Engineer: The target is the archaeal large ribosomal subunit protein eL33.

Target sequence: MEGIIKNYRRGRHTQNVRQAIIKVPNVKTKAQAFGLVGKKVRYTTSSGKIISGKIVDAHGDTGAVRAIFEKGLPGQAIGAKVEISE

Starting nanobody: QVQLVESGGGLVQPGGSLRLSCVASGFTDSDYVQNWFRQAPGKEREFVAGVNNALDVTYYADSVKGRFTVSRDDAKNTVYLQMNSLKPEDTGVYYCKRLWLRTLPTLWGQGTQVTVSS

The predicted pose of the binder on its target:
């Protein structure tokens, strides 16, 4: 399945661009979002490199999720698709 | 090496109760999310309920809300699913899945059968 990166998460006093909020089509409730926790996410850069991560939590009440990536995401990742798999 | 093993499934009449256990073997006190899923014959695996132990928050699918309760005993590294007021629609293989939040590995258990029929 696919999702869309909506935003980054940032820590206090430091930037941590490894965390992103992802909107997932057809996932509309927090319970549905929570069921996605533990799934892999893969962002493919314009050069074809893959940055991988995991869904770690639900975000909000409308089905978005929060993921942690192994590396920081580039600015172009906002609005881009990610692959979500088991 | 960490394993997840479900137990407590069985045959029960409608309206009955079962308590499932998911035991994680291994020595970890890390923060985790653990979810219960179920799969009925001919259907896809669906989310049932889960817990984030770091935030002490539980979640339930609408179809089980008010009937099922997730609890845990961290000293035993066990998460429970208390299933009350069981219906034939609750029939399926129940799986636990755990994500450790610091290092991000995930594991599935092998499943335990729950059958609700008269």
């Amino acid at each position: 399945m696919e999702g869309i990166i909506k935003n980054y998460r940032r820590g206090r006093h430091t930037q941590n661009v490894r965390q992103a909020i992802i909107k997932v089509p057809n996932v509309k409730t927090k319970a549905q979002a929570f069921g996605l926790v533990g799934k892999k996410v893969r962002y493919t850069t314009s050069s074809g490199k893959i940055i991988s991560g995991k869904i770690v939590d639900a975000h909000g009440d409308t089905g978005a999720v929060r993921a942690i990536f192994e590396k920081g995401l580039p600015g172009q990742a906002i609005g881009a698709k990610v692959e979500i798999s088991e | 090496q960490v394993q997840l093993v479900e137990s407590g499934g069985g045959l029960v009449q409608p309206g009955g109760s079962l308590r499932l256990s998911c035991v994680a073997s291994g020595f970890t006190d890390s923060d985790y999310v653990q979810n219960w899923f179920r799969q009925a014959p001919g259907k896809e695996r669906e989310f049932v309920a889960g817990v984030n132990n770091a935030l002490d928050v539980t979640y339930y699918a609408d179809s089980v809300k008010g009937r099922f309760t997730v609890s845990r005993d961290d000293a035993k590294n066990t998460v429970y699913l208390q299933m009350n007021s069981l219906k034939p629609e609750d029939t399926g293989v129940y799986y636990c899945k755990r994500l450790w939040l610091r290092t991000l590995p995930t594991l599935w258990g092998q499943g335990t059968q729950v059958t609700v029929s008269s």

Analyst: Every structure and binding outcome here is a computed prediction, not a measurement.

Engineer: Numbering sequentially along each chain, what does L55K in the binder's CDR2 do?

Analyst: It is expected to hurt badly. Leu55 only grazes the target's Asp57. Lysine could pair with that acid, yet the model finds no reliable pose, and the contacts don't explain why.

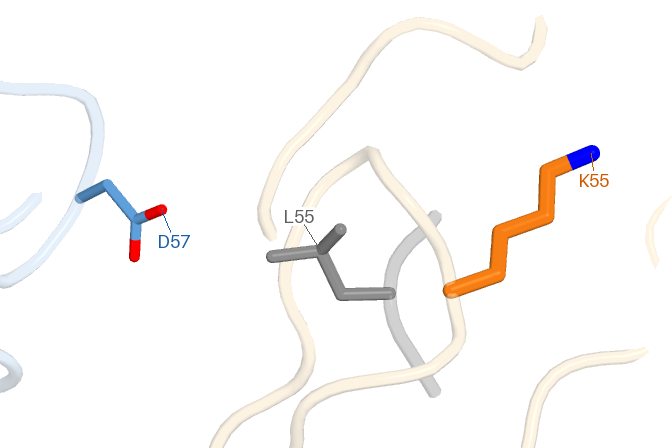
L55K beside the target's Asp57, with the old side chain gray, the new one orange and target residues blue. Dashes in these pictures mark polar contacts in a single prediction; the text counts only contacts that most of the models share.

Engineer: What about G50M/K97D?

Analyst: That mutant is far less likely to bind, by the model, and its placement is uncertain. Gly50 in CDR2 brushes the target's Phe34, while Lys97 in CDR3 forms a salt bridge with the target's Glu86. Aspartate could repel Glu86, or methionine could crowd Phe34.

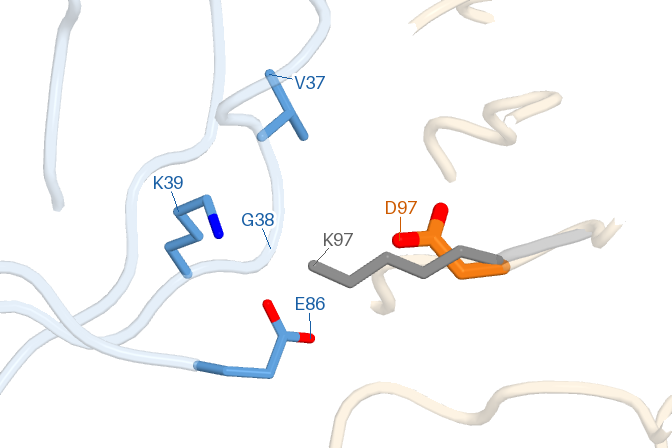
K97D overlaid on the earlier pose, near the target's Gly38 and Glu86.

Engineer: And V51L/N52H, both in CDR2?

Analyst: This is expected to be a much stronger binder, and becomes the running best. Position 51 hardly reaches the target's Phe34 with either residue. His52 lies against Phe34 as Asn52 did, and its ring may cover it better, though the pair doesn't separate the edits.

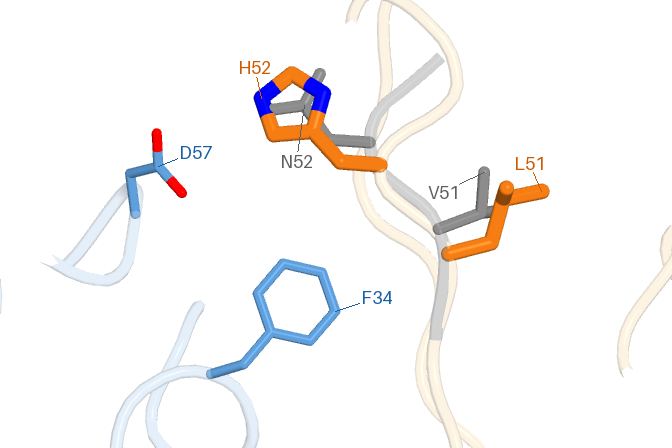
V51L/N52H with the target's Phe34 and Asp57.

Engineer: With those carried forward, how does Y59F fare?

Analyst: It is expected to hurt a great deal. Tyr59 in CDR2 rests on the target's helix at Lys30, Ala31 and Phe34, and phenylalanine loses the Ala31 contact. The hydroxyl may help seat the ring, although no hydrogen bond is evident.

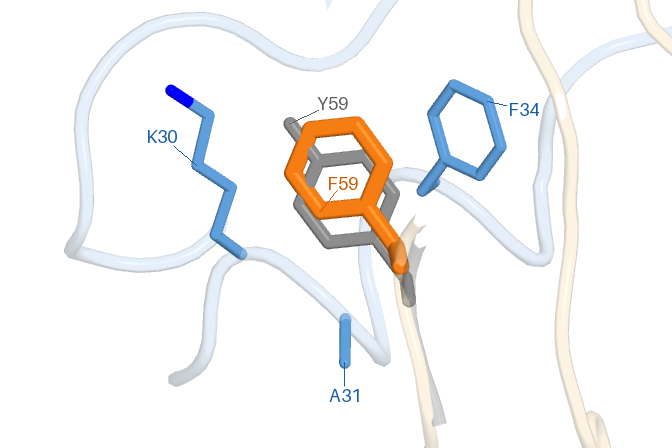
Y59F against the target's Lys30, Ala31 and Phe34.

Engineer: What happens with V33I/L99F?

Analyst: Binding becomes much less likely, by the model. Val33 in CDR1 contacts the target's Phe34 and Val37, and Leu99 in CDR3 its Val37, Gly38 and Val56. With both enlarged, no dependable pose emerges, perhaps because this hydrophobic patch is already filled.

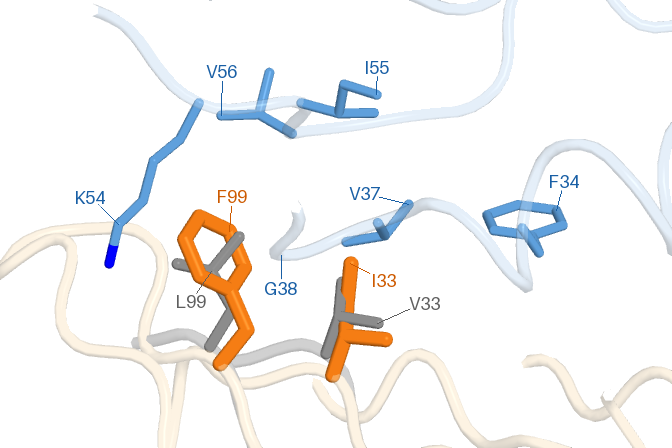
V33I/L99F around the target's Phe34, Val37 and Val56.

Engineer: What does H52Y do?

Analyst: It is expected to make a far weaker binder. His52 sits against the target's Phe34, but with tyrosine the model cannot place the nanobody confidently. The larger rigid ring may not fit.

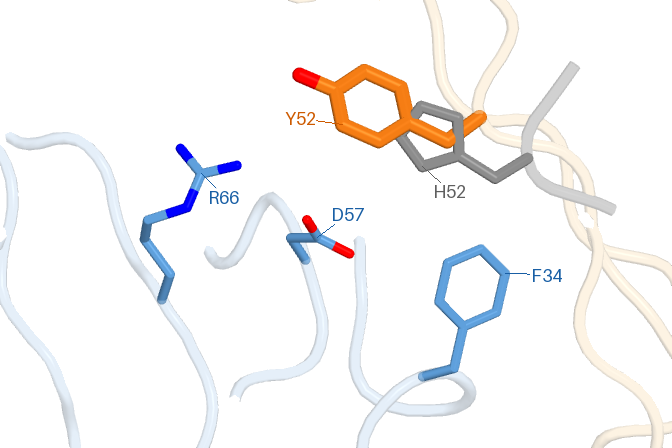
H52Y near the target's Phe34, Asp57 and Arg66.

Engineer: And K97T/L104T in CDR3?

Analyst: The pair is expected to hurt severely, leaving the pose unresolved. Threonine at 97 cannot form the salt bridge to the target's Glu86. Leu104 hydrogen-bonds through its backbone to the target's Lys54 and leans on Ile68, where threonine offers less hydrophobic surface. Either change could be responsible.

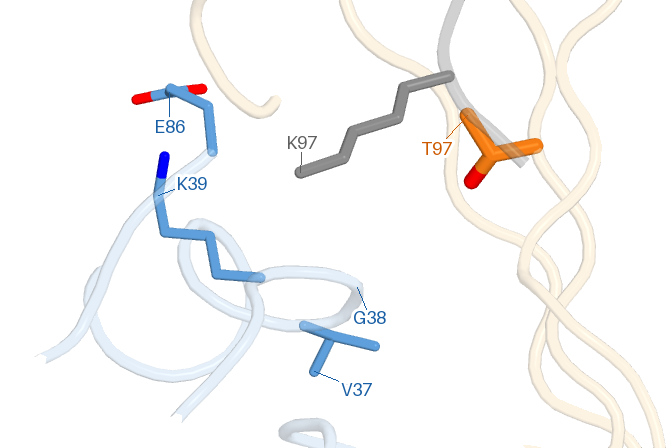
K97T with the target's Gly38 and Glu86.

Engineer: How about Y59P/T106I?

Analyst: The mutant is less likely to bind, by the model. Pro59 keeps the target's Ala31 and Phe34 but loses Lys30. In CDR3, Ile106 still touches the target's Gly38 and trades threonine's hydrogen bond to Lys54 for packing. The cost can't be assigned to one edit.

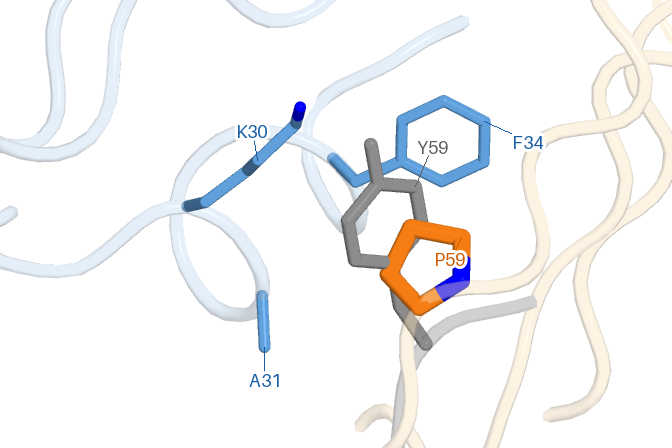
Y59P beside the target's Lys30, Ala31 and Phe34.

Engineer: What about K97E alone?

Analyst: Expect a much weaker binder, with no trustworthy pose. Lys97 lies over the target's Gly38 and pairs with Glu86. Reversing its charge probably turns attraction into repulsion, and this time one edit is enough.

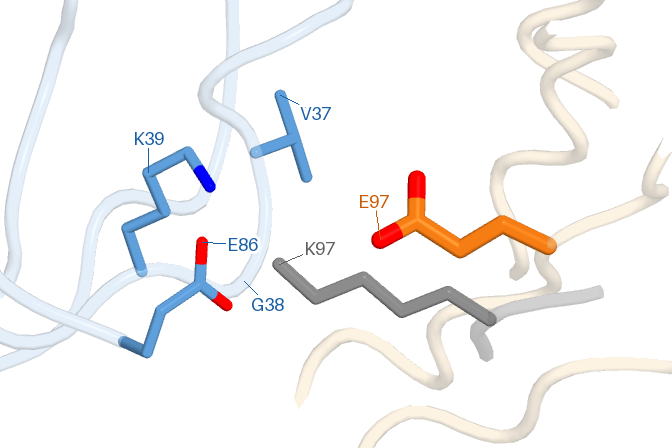
K97E near the target's Gly38 and Glu86.

Engineer: And L51V/H52R?

Analyst: It is about as likely to bind, by the model, so the running best stands. Val51 barely reaches the target's Phe34, Arg52 lies against it, and the binder's Thr106 loses contact with the target's Gly38. This mutant differs from the start only at 52, suggesting that position drove the earlier gain. Arginine's flat, flexible end may cover Phe34 much as histidine does.

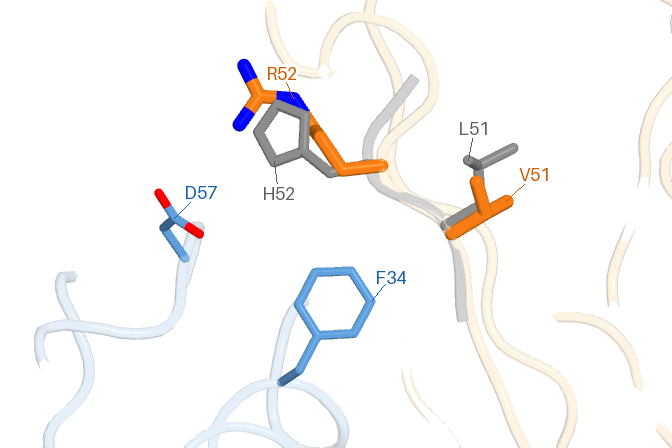
L51V/H52R with the target's Phe34 and Asp57.

Engineer: How does G50Q/L104V come out?

Analyst: It is expected to hurt heavily, and no convincing complex is predicted. Glutamine adds bulk where Gly50 skims the target's Phe34, while valine may fall short of the target's Ile68, which Leu104 reaches. Their effects can't be separated.

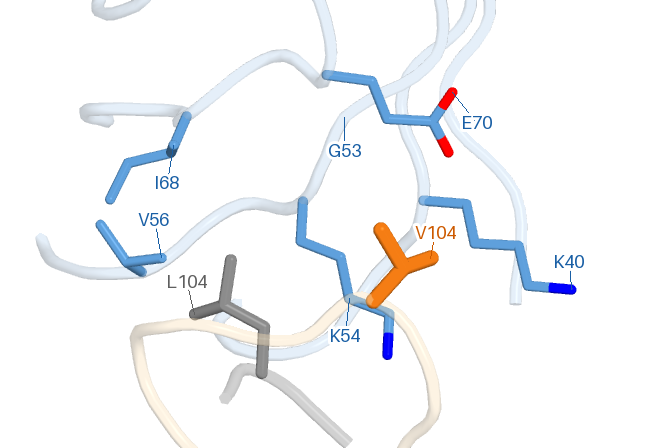
L104V overlaid on the earlier pose, near the target's Lys54 and Ile68.

Engineer: What does L101R in CDR3 give?

Analyst: A weaker binder is expected. Leu101 covers the target's Val56. Arginine gives that up for a salt bridge with the target's Asp57, but also approaches its Arg66. Lost packing and repulsion plausibly outweigh the new bridge.

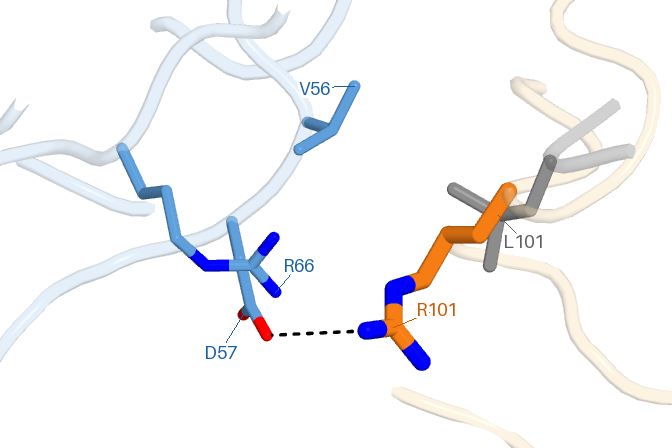
L101R among the target's Val56, Asp57 and Arg66.

Engineer: And G50M/K97Q?

Analyst: By the model, it is far less likely to bind, and has no settled pose. Glutamine lacks Lys97's charge for pairing with the target's Glu86. Methionine may again crowd the target's Phe34, so a neutral residue at 97 isn't tested cleanly.

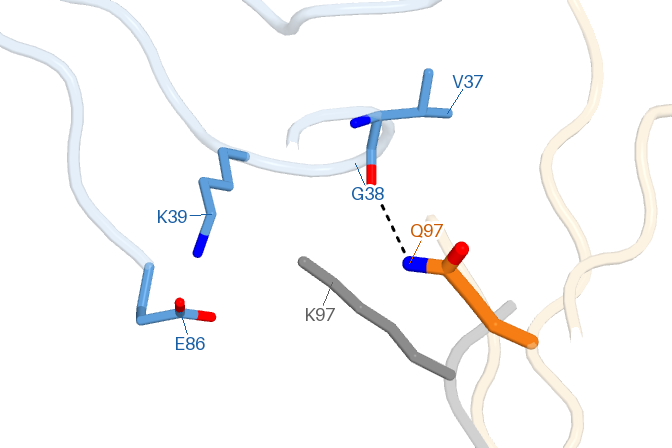
K97Q with the target's Gly38 and Glu86.

Engineer: What about L104F/T106E?

Analyst: These edits are expected to hurt greatly, with the binding geometry left uncertain. Phenylalanine may be too bulky where Leu104 meets the target's Ile68. Glutamate could pair with the target's Lys54, Thr106's hydrogen-bond partner, but might sit poorly against Gly38.

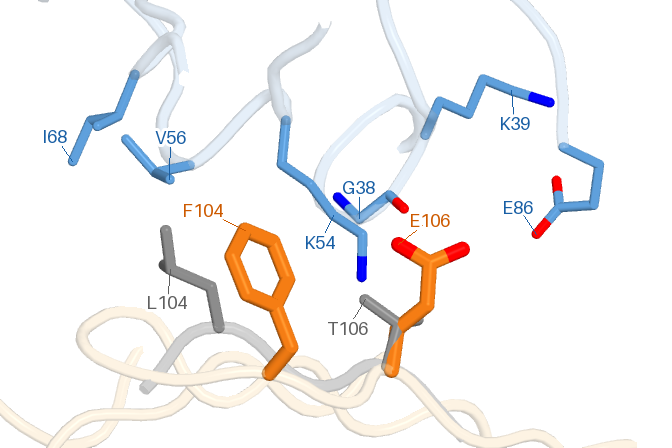
L104F/T106E overlaid on the earlier pose, near the target's Gly38, Lys54 and Ile68.

Engineer: How does L99Y do?

Analyst: It is expected to be a far weaker binder. Leu99 nestles against the target's Val37, Gly38 and Val56, whereas tyrosine yields no credible pose. Together with the phenylalanine mutant, this suggests too little room for an aromatic ring.

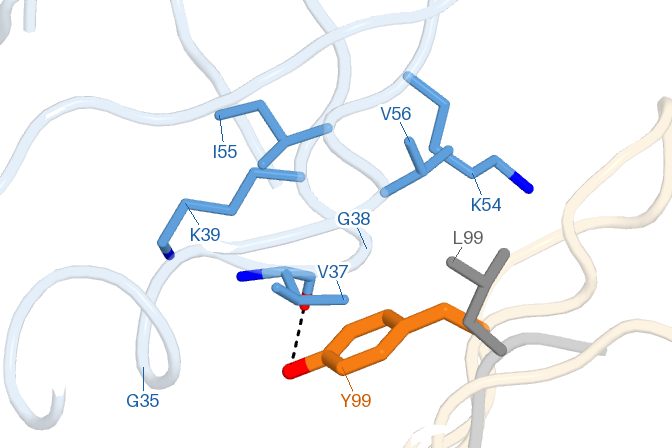
L99Y against the target's Val37, Gly38 and Val56.

Engineer: And T106V?

Analyst: It is expected to help, and joins the running best. Valine keeps threonine's shape and its contact with the target's Gly38, replacing the hydrogen bond to Lys54 with packing. A small nonpolar group may suit lysine's hydrocarbon stem better than a hydroxyl does.

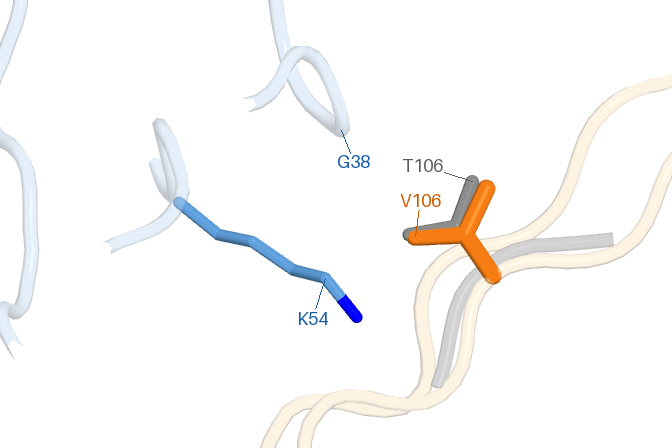
T106V with the target's Gly38 and Lys54.

Engineer: On that background, what does L55K/P105M do?

Analyst: This mutant is more likely to bind, by the model, and becomes the running best. Where Leu55 only grazed the target's Asp57, Lys55 forms a salt bridge, though close to the target's Arg66. Pro105 in CDR3 skimmed the target's Lys54, and Met105 makes no consistent contact. L55K alone was expected to hurt the starting design badly, so its effect seems to depend on the intervening edits or on Met105, which might alter the loop's shape.

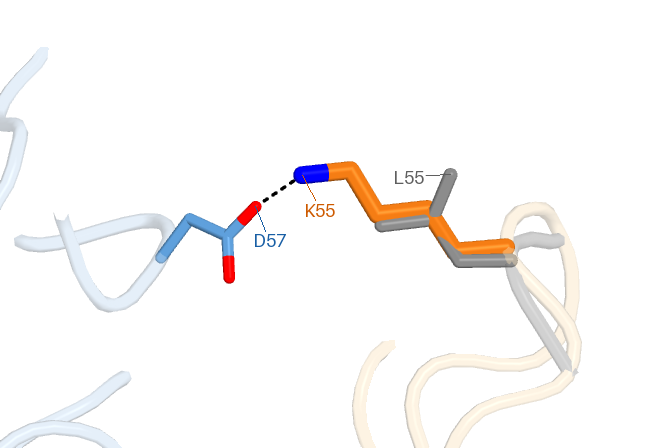
L55K beside the target's Asp57.

Engineer: Which design is best overall?

Analyst: The one carrying V51L/N52H/L55K/P105M/T106V. It is expected to be a much stronger binder than the start, and its interface is confidently predicted.

Final sequence: QVQLVESGGGLVQPGGSLRLSCVASGFTDSDYVQNWFRQAPGKEREFVAGLHNAKDVTYYADSVKGRFTVSRDDAKNTVYLQMNSLKPEDTGVYYCKRLWLRTLMVLWGQGTQVTVSS

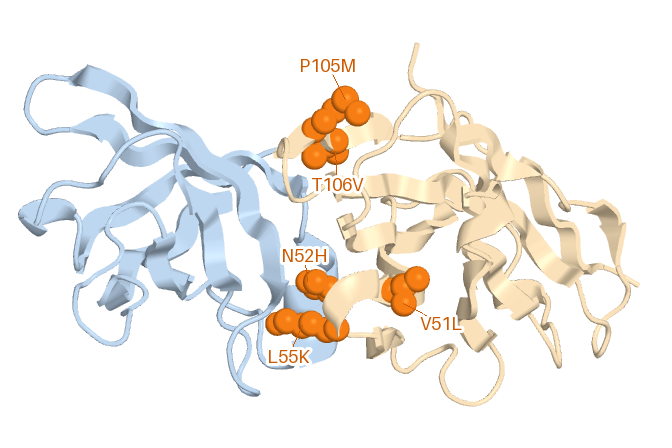
The whole final complex, with the target pale blue, the binder pale orange and side chains that differ from the start as orange spheres.

Engineer: What does this target want from a binder?

Analyst: The predictions favor close packing around the target's Phe34, with histidine or arginine at binder position 52 and tyrosine at 59, alongside Val33 and Asn35. In CDR3, they favor leucines at 99 and 101 over the target's Val37 and Val56, and valine at 106 against its Gly38 and Lys54. The binder's Lys97 supplies a positive charge for the target's Glu86, which framework Trp108 also hydrogen-bonds. Keeping the binder's Gly50 and Leu104 looks prudent, though they only changed in pairs.

The predictions disfavor an acid at 97, aromatic rings at 99, tyrosine at 52 and phenylalanine at 59. A positive charge aimed at the target's Asp57 needs care because Arg66 is nearby: arginine at 101 is expected to hurt, and lysine at 55 is favored only in combination with other edits.